Designing a minibinder against an EfeO-type cupredoxin-like domain

The binder covers a patch of strands and loops on an EfeO-type cupredoxin-like domain-containing protein from Sulfitobacter sp. JL08. Nonpolar side chains lie in the middle of this patch, with polar groups around its rim.

Target sequence: MCLASIGRADEQVIIVMSNTFFPDISYVEVGDTIRFVNSTTQDQTIISADAAWSVGPLAAGQEAVMTVVQGISTEFRSAALVSMDGSFSFAPTPME

Starting binder, a helical minibinder of 76 residues: SSEEDRKRVIELIERIMEVLEKLMKINPAARHLAKEVERYMERLKKEKMSPAEYREMYRMLLRLLESLEEELEEAA

Predicted complex (target, then binder):
């Protein structure tokens, strides 16, 4: 989120919960690595809203990584459960 | 002040950790969430952030707390 480094590739962690993603908005740059970690007791698959990319299925506690590429679809959800929405944002984190 | 904002975020994380302790007894995989929350706490202790960054983190953590309380209630 606001803790991600500006202007450098970094690892962003997204925890998959049964009813949301934590964080639900990740502030990213092209080249960042995204690590999804399943904190639920069920298999979880994350799919972009346009189905252009997917991660999983992840068993409980399992993780997988993807790289933010230019043009990546920024909205995603759980494929298997009631709607859970997450997003990537390329906007700069607030700095004052 | 930014120190007051930082303290509020730390207090919220402490409340989140209390809920997570209960949830981990029911769902051991929640330890991964607890680990990530602890990383936020460690960064707060080591780094000073802008007031805007503290406010955004606070709002994000409030949403997390609401979600955790719902999950714990559903598991009861």
């Amino acid at each position: 989120m606001c803790l991600a480094s500006i202007g450098r590739a970094d690892e962003q962690v997204i925890i998959v919960m049964s009813n949301t993603f934590f964080p639900d908005i990740s502030y990213v740059e092209v080249g960042d690595t995204i690590r999804f970690v399943n904190s639920t007791t069920q298999d979880q698959t994350i799919i972009s809203a346009d189905a252009a990319w997917s991660v999983g299925p992840l068993a409980a506690g399992q993780e997988a990584v993807m790289t933010v590429v230019q043009g990546i679809s920024t909205e995603f959800r759980s494929a298997a459960l009631v709607s859970m929405d997450g997003s990537f944002s390329f906007a700069p984190t607030p700095m004052e | 002040s930014s120190e007051e904002d930082r303290k509020r975020v730390i207090e919220l994380i402490e409340r989140i950790m209390e809920v997570l302790e209960k949830l981990m007894k029911i769902n051991p995989a929640a330890r991964h969430l607890a680990k990530e929350v602890e990383r936020y706490m460690e960064r707060l202790k080591k780094e000073k952030m802008s007031p805007a960054e503290y406010r955004e983190m606070y709002r994000m953590l409030l949403r997390l707390l609401e979600s955790l309380e719902e999950e714990l209630e559903e598991a009861a």

The binder's second and third helices lie across the target's Ile15, Met17 and Phe22. Each step makes a single replacement in the baseline, the best design so far, and is judged against it. All structures and binding effects here come from computation, and none has been tested by experiment.

What happens when the binder's Leu61, in the third helix, goes to Phe? Predicted binding is improved. Both side chains rest against the target's Phe22, so the partner stays the same. A broad aromatic ring probably fits against that residue better than a branched aliphatic chain does. Phe61 enters the baseline.

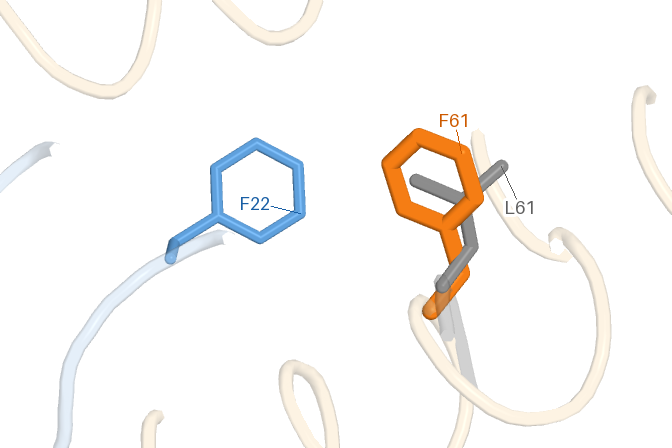
Leu61 to Phe beside the target's Phe22, with the old side chain gray, the new one orange and target residues blue. Throughout, dashed lines are the polar contacts of just the one model drawn; a bond that most other predictions lack is treated as absent in the text.

How does the design respond to Glu56 to Trp, in the same helix? Predicted binding is essentially unchanged. The glutamate hydrogen-bonds to the target's Tyr27 and touches its Leu3, whereas tryptophan lies against the target's Tyr27 and Pro94. New nonpolar contact may roughly repay the lost hydrogen bond. The baseline keeps Glu56.

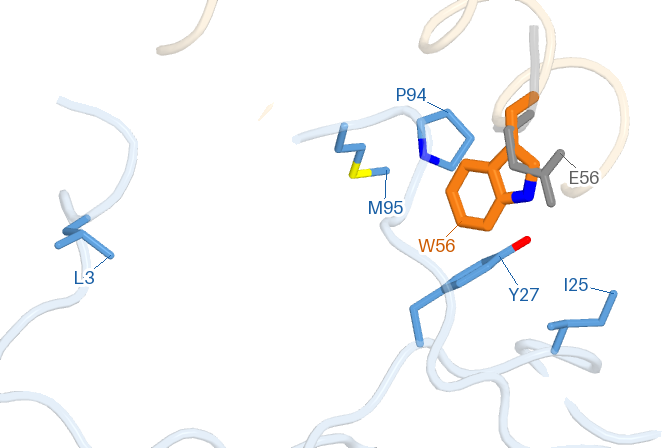
Glu56 to Trp, with the target's Leu3, Ile25, Tyr27, Pro94 and Met95.

What about Glu70 to Thr, near the end of that helix? The model finds no real difference in binding. Either residue only grazes the target's Asn19, so side-chain length and charge seem to matter little at this edge. Glu70 stays.

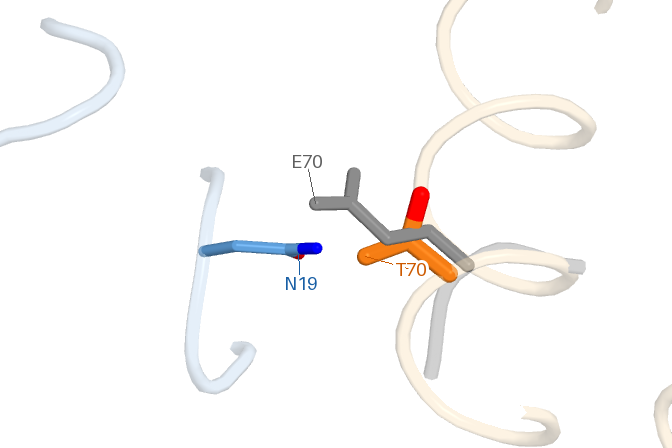
Glu70 to Thr near the target's Asn19.

What does Glu36 to Tyr do in the second helix? It is predicted to weaken binding. Glutamate, though charged, has nonpolar carbons in its stem, and here it lies against the target's Val13, Ile15 and Phe22. Tyrosine keeps Val13 and Ile15 but leaves Phe22. Elsewhere the binder's Arg59 and Arg63 gain polar contacts, while its Glu71 loses a hydrogen bond to the target's Ser18. The ring may fit this site poorly, and it is not adopted.

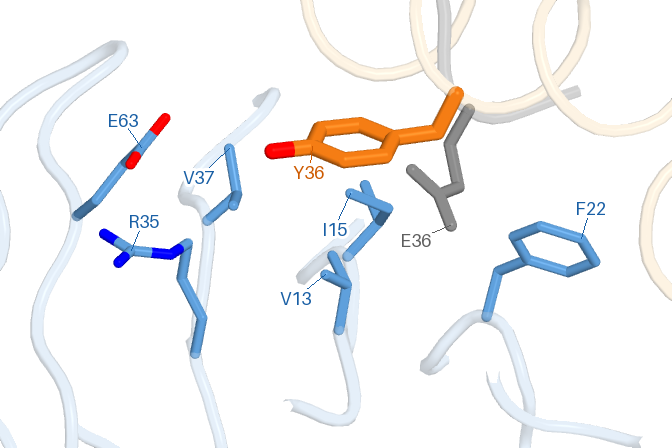
Glu36 to Tyr, with the target's Val13, Ile15, Phe22, Arg35, Val37 and Glu63.

Where does Asn27 to Ala, in the loop before the second helix, leave the design? Predicted binding is about the same. Asparagine hydrogen-bonds to the backbone of the target's Ser39 and rests on its Thr41, while alanine merely brushes Thr41. However, the binder's Ala30 now makes a backbone hydrogen bond with Ser39, and its Ala29 reaches the target's Ala60, which may compensate. Asn27 is retained.

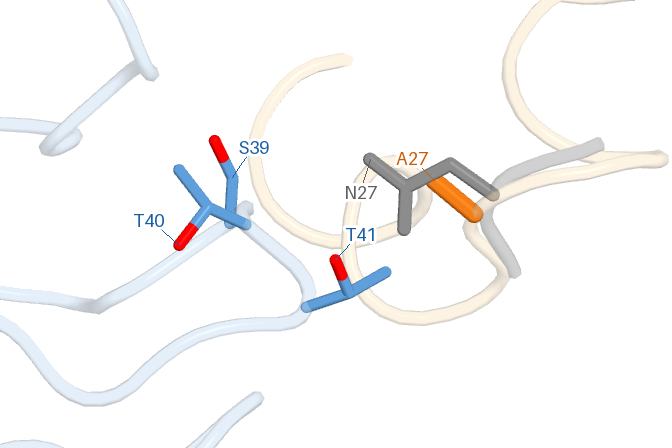
Asn27 to Ala, with the target's Ser39, Thr40 and Thr41.

What follows from Phe61 to Tyr, which adds a hydroxyl to the ring? Predicted binding is greatly reduced. The ring still meets the target's Phe22, but the hydroxyl has no evident partner there, and burying an unpaired polar group is a plausible cost. The interface also shifts: despite some new polar contacts, the binder's Glu56 and the backbone of its Ser67 lose their hydrogen bonds to the target's Tyr27 and Asn19, respectively. Phe61 remains.

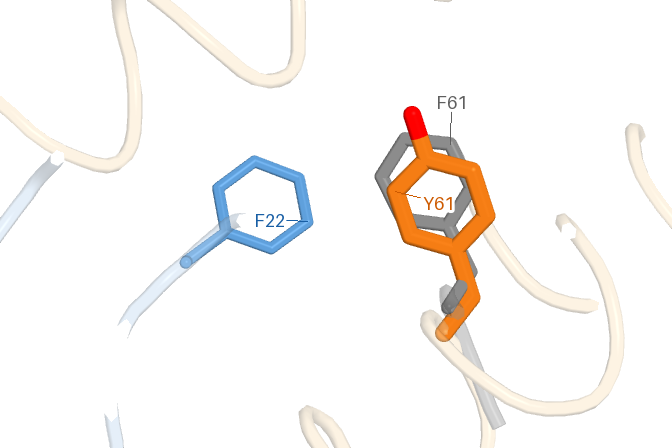
Phe61 to Tyr beside the target's Phe22.

How does Glu36 to Asp, the same charge on a shorter stem, compare? The design is less likely to bind, by the model. Aspartate touches the target's Val13 and Ile15 but no longer its Phe22, and the binder's Ser67 slips off the target's Thr20. Since a larger and a smaller residue both fall short, glutamate's combination of length and flexibility may be what suits this spot. The baseline stands.

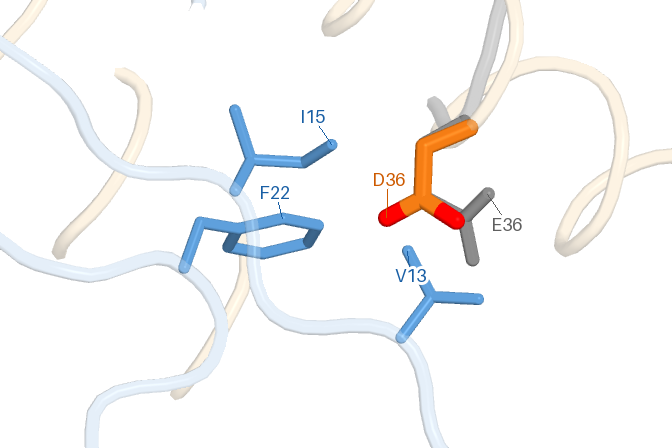
Aspartate in place of Glu36, with the target's Val13, Ile15 and Phe22.

What is the effect of Glu71 to Tyr, late in the third helix? Predicted binding holds level. A hydrogen bond to the target's Ser18 gives way to packing against the same residue, and the binder's Ser67 loses touch with the target's Thr20. This rim position appears to accept either kind of contact. Glu71 is kept.

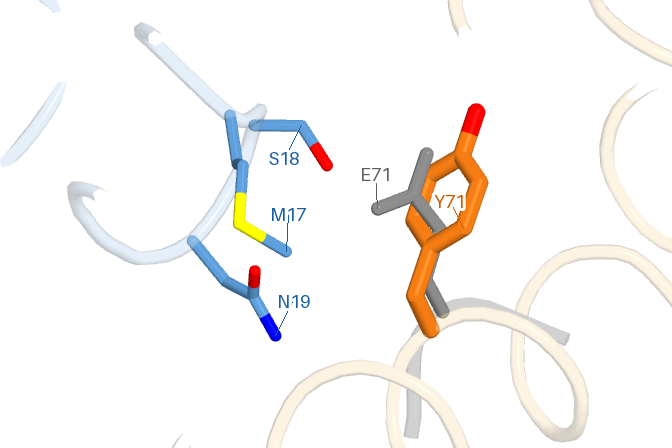
Glu71 to Tyr, with the target's Met17, Ser18 and Asn19.

What comes of Leu33 to Trp, in the second helix? The replacement is computed to be strongly unfavorable. Leucine nestles among the target's Ile15, Met17 and Phe22. Of these, tryptophan keeps only Met17, and it hydrogen-bonds to the target's Ser39 while the binder's Asn27 loses its own bond there. The large, rigid indole is probably too bulky for this space, and the baseline keeps its leucine.

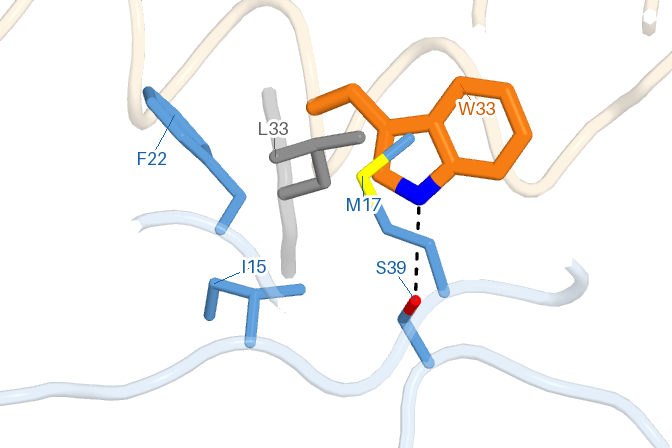
Leu33 to Trp, with the target's Ile15, Met17, Phe22 and Ser39.

And Leu33 to Ile? Predicted binding is practically unchanged. Isoleucine sits against the target's Met17 and Ser39, and the binder's Glu70 gains a hydrogen bond to the target's Asn19. Like tryptophan, isoleucine gives up Ile15 and Phe22, so those losses alone cannot explain tryptophan's result, and size is the likelier cause. Leu33 stays in place.

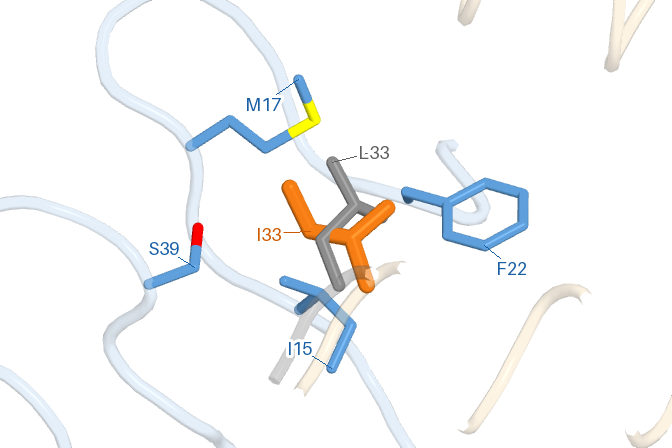
Leu33 to Ile among the target's Ile15, Met17, Phe22 and Ser39.

How does Arg63 to Lys, in the third helix, fare? Predicted binding is stronger. Lysine preserves the salt bridge to the target's Asp24 and also packs against that residue. The binder's Arg59 now pairs with Asp24 too, and its Glu70 hydrogen-bonds to the target's Asn19, although its Glu36 leaves the target's Phe22. Lysine's smaller charged tip may let the basic side chains share the acid more comfortably. Lys63 joins Phe61 in the baseline.

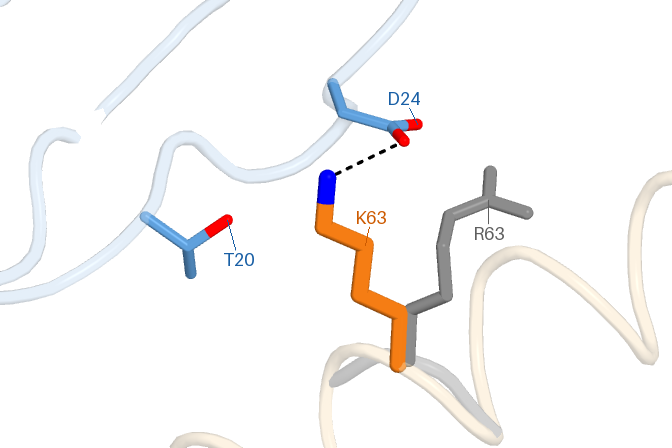
Arg63 to Lys, with the target's Thr20 and Asp24.

With Lys63 present, what does Phe61 to Tyr do? It is predicted to weaken binding sharply. The ring stays on the target's Phe22, and the hydrogen bonds from the binder's Glu56 and Ser67 backbone again disappear, though Ser67 finds a different bond to the target's Asn19. Lys63 also stops packing on the target's Asp24. The repeat supports the inference that this site is poorly suited to a hydroxyl. Phe61 is retained.

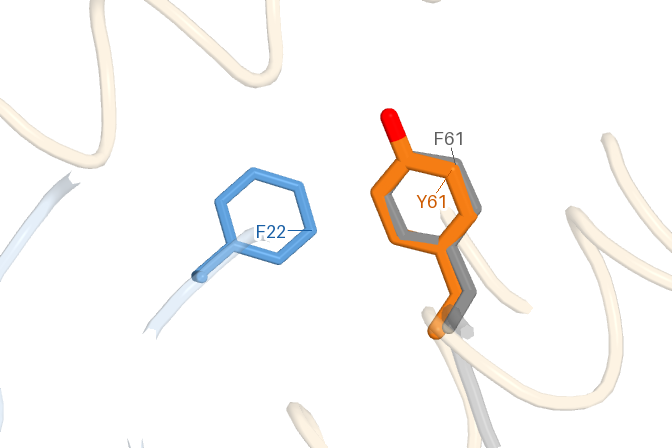
Phe61 to Tyr in the Lys63 design, beside the target's Phe22.

What about Ser67 to Thr, an added methyl group in the third helix? Binding is computed to be much as before. Threonine keeps serine's contact with the target's Thr20 and reaches its Met17, but the backbone hydrogen bond to its Asn19 goes, as does the one from the binder's Glu70. Extra packing and lost polar contacts may cancel. Ser67 remains.

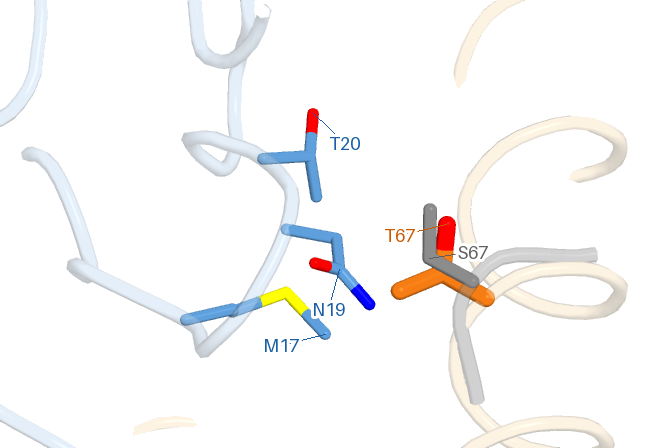
Ser67 to Thr, with the target's Met17, Asn19 and Thr20.

What does Arg43 to Tyr, late in the second helix, bring? There is no appreciable change in predicted binding. Arginine has no lasting contact with the target, whereas tyrosine reaches the target's Ile6. Meanwhile the binder's Lys63 loses its packing against the target's Asp24. A new contact this far out seems to be worth little, and the baseline keeps Arg43.

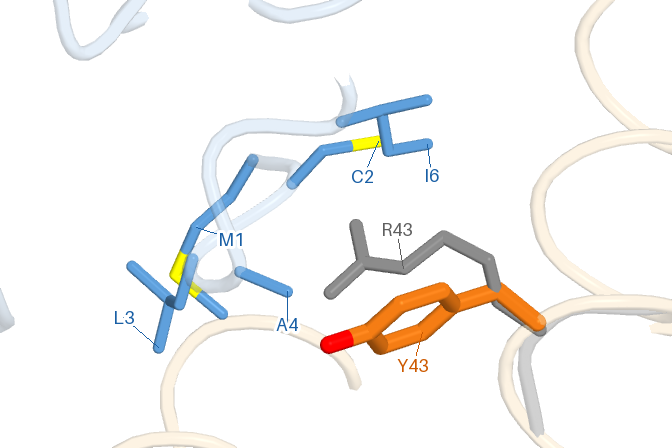
Arg43 to Tyr, with the target's Met1, Cys2, Leu3, Ala4 and Ile6.

How does Glu53 to Asp, early in the third helix, turn out? The model rates it neutral for binding. Both acids only skim the target's Thr93, so shortening the side chain presumably disturbs very little. Glu53 stays.

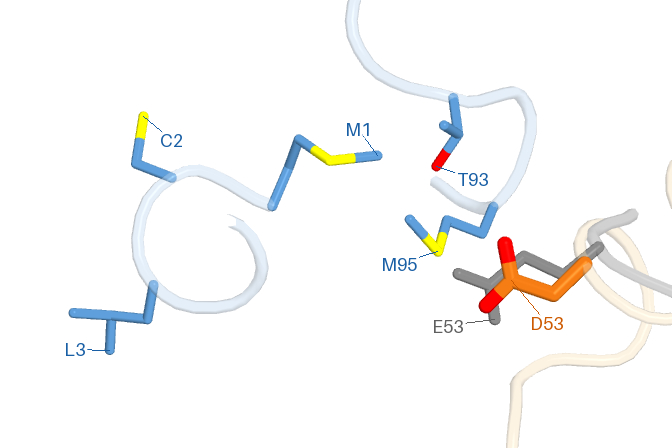
Glu53 to Asp, with the target's Met1, Cys2, Leu3, Thr93 and Met95.

What does Glu36 to Tyr do on the present baseline? Predicted binding is weaker. Glutamate now touches just the target's Val13 and Ile15, and tyrosine keeps both while adding the target's Val37. The binder's Ala29 and His32 gain contacts as well. These gains do not explain the result, and since Glu36 has already left Phe22, losing that contact cannot be the general cause of trouble here. Glu36 is kept.

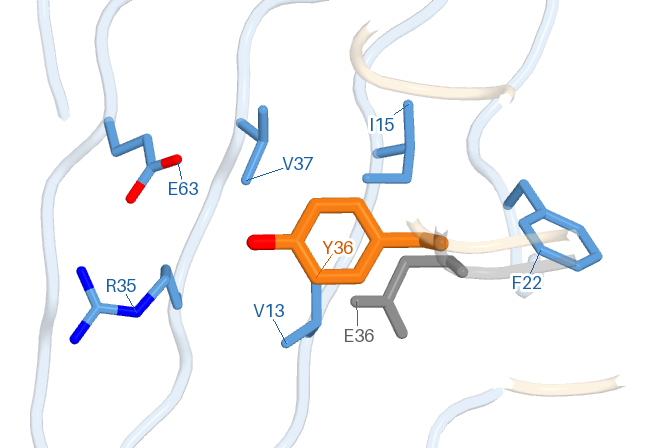
Glu36 to Tyr in the Lys63 design, with the target's Val13, Ile15, Phe22, Arg35, Val37 and Glu63.

What happens with Ala29 to His, at the start of the second helix? This step is predicted to strengthen binding. Alanine touches only the target's Ser39, while histidine keeps that contact and extends to the target's Ala60 and Gly61. Such small residues leave the backbone accessible, and a flat, partly polar ring can plausibly settle against it. His29 enters the baseline.

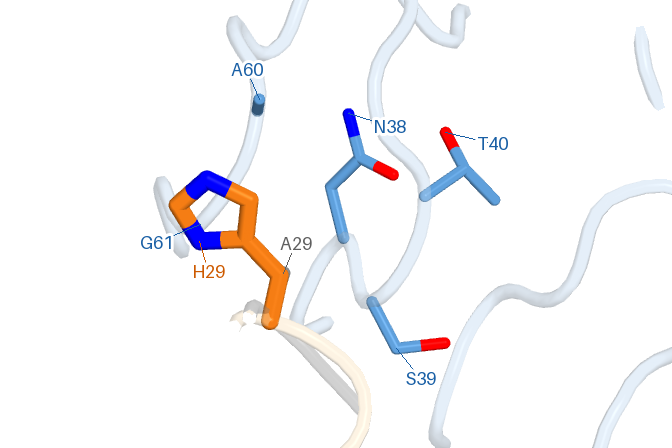
Ala29 to His, with the target's Asn38, Ser39, Thr40, Ala60 and Gly61.

The best design overall carries Leu61 to Phe, Arg63 to Lys and Ala29 to His. Its predicted binding is far stronger than that of the starting design, and its interface is modeled with confidence.

Final binder: SSEEDRKRVIELIERIMEVLEKLMKINPHARHLAKEVERYMERLKKEKMSPAEYREMYRMFLKLLESLEEELEEAA

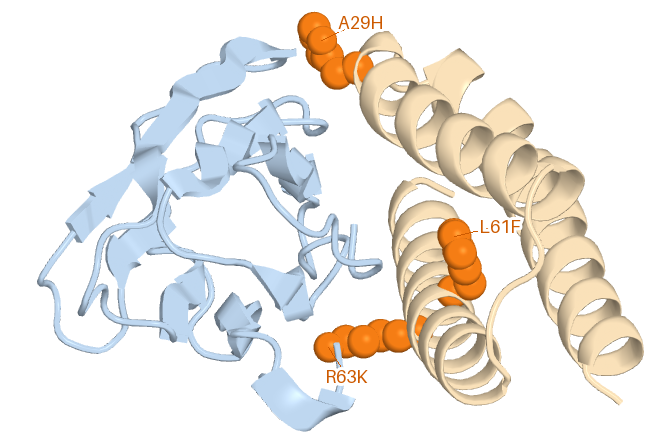
The whole final complex, with the target pale blue, the binder pale orange and the side chains that differ from the start as orange spheres.

So what does this target want from a binder? The predictions favor nonpolar cover for its Ile15, Met17 and Phe22, with phenylalanine at binder position 61 and a medium-sized aliphatic residue, leucine or isoleucine, at 33. The binder's Val37, Tyr40, Met60, Leu64 and Leu68 complete that cover in the model, though none was varied. Around this center, the predictions favor lysine at 63, alongside Arg59, to meet the target's Asp24; histidine at 29 against the target's Ser39, Ala60 and Gly61; and glutamate at 36 over the target's Val13 and Ile15.

Binder positions 27, 43, 53, 56, 67, 70 and 71 each tolerate the one alternative tried, with no predicted gain. The model argues most strongly against tyrosine's hydroxyl at 61 and tryptophan's bulk at 33, and also against tyrosine or aspartate at 36. An added contact is not enough by itself to improve predicted binding; the side chain apparently has to suit both the space and the chemistry it meets.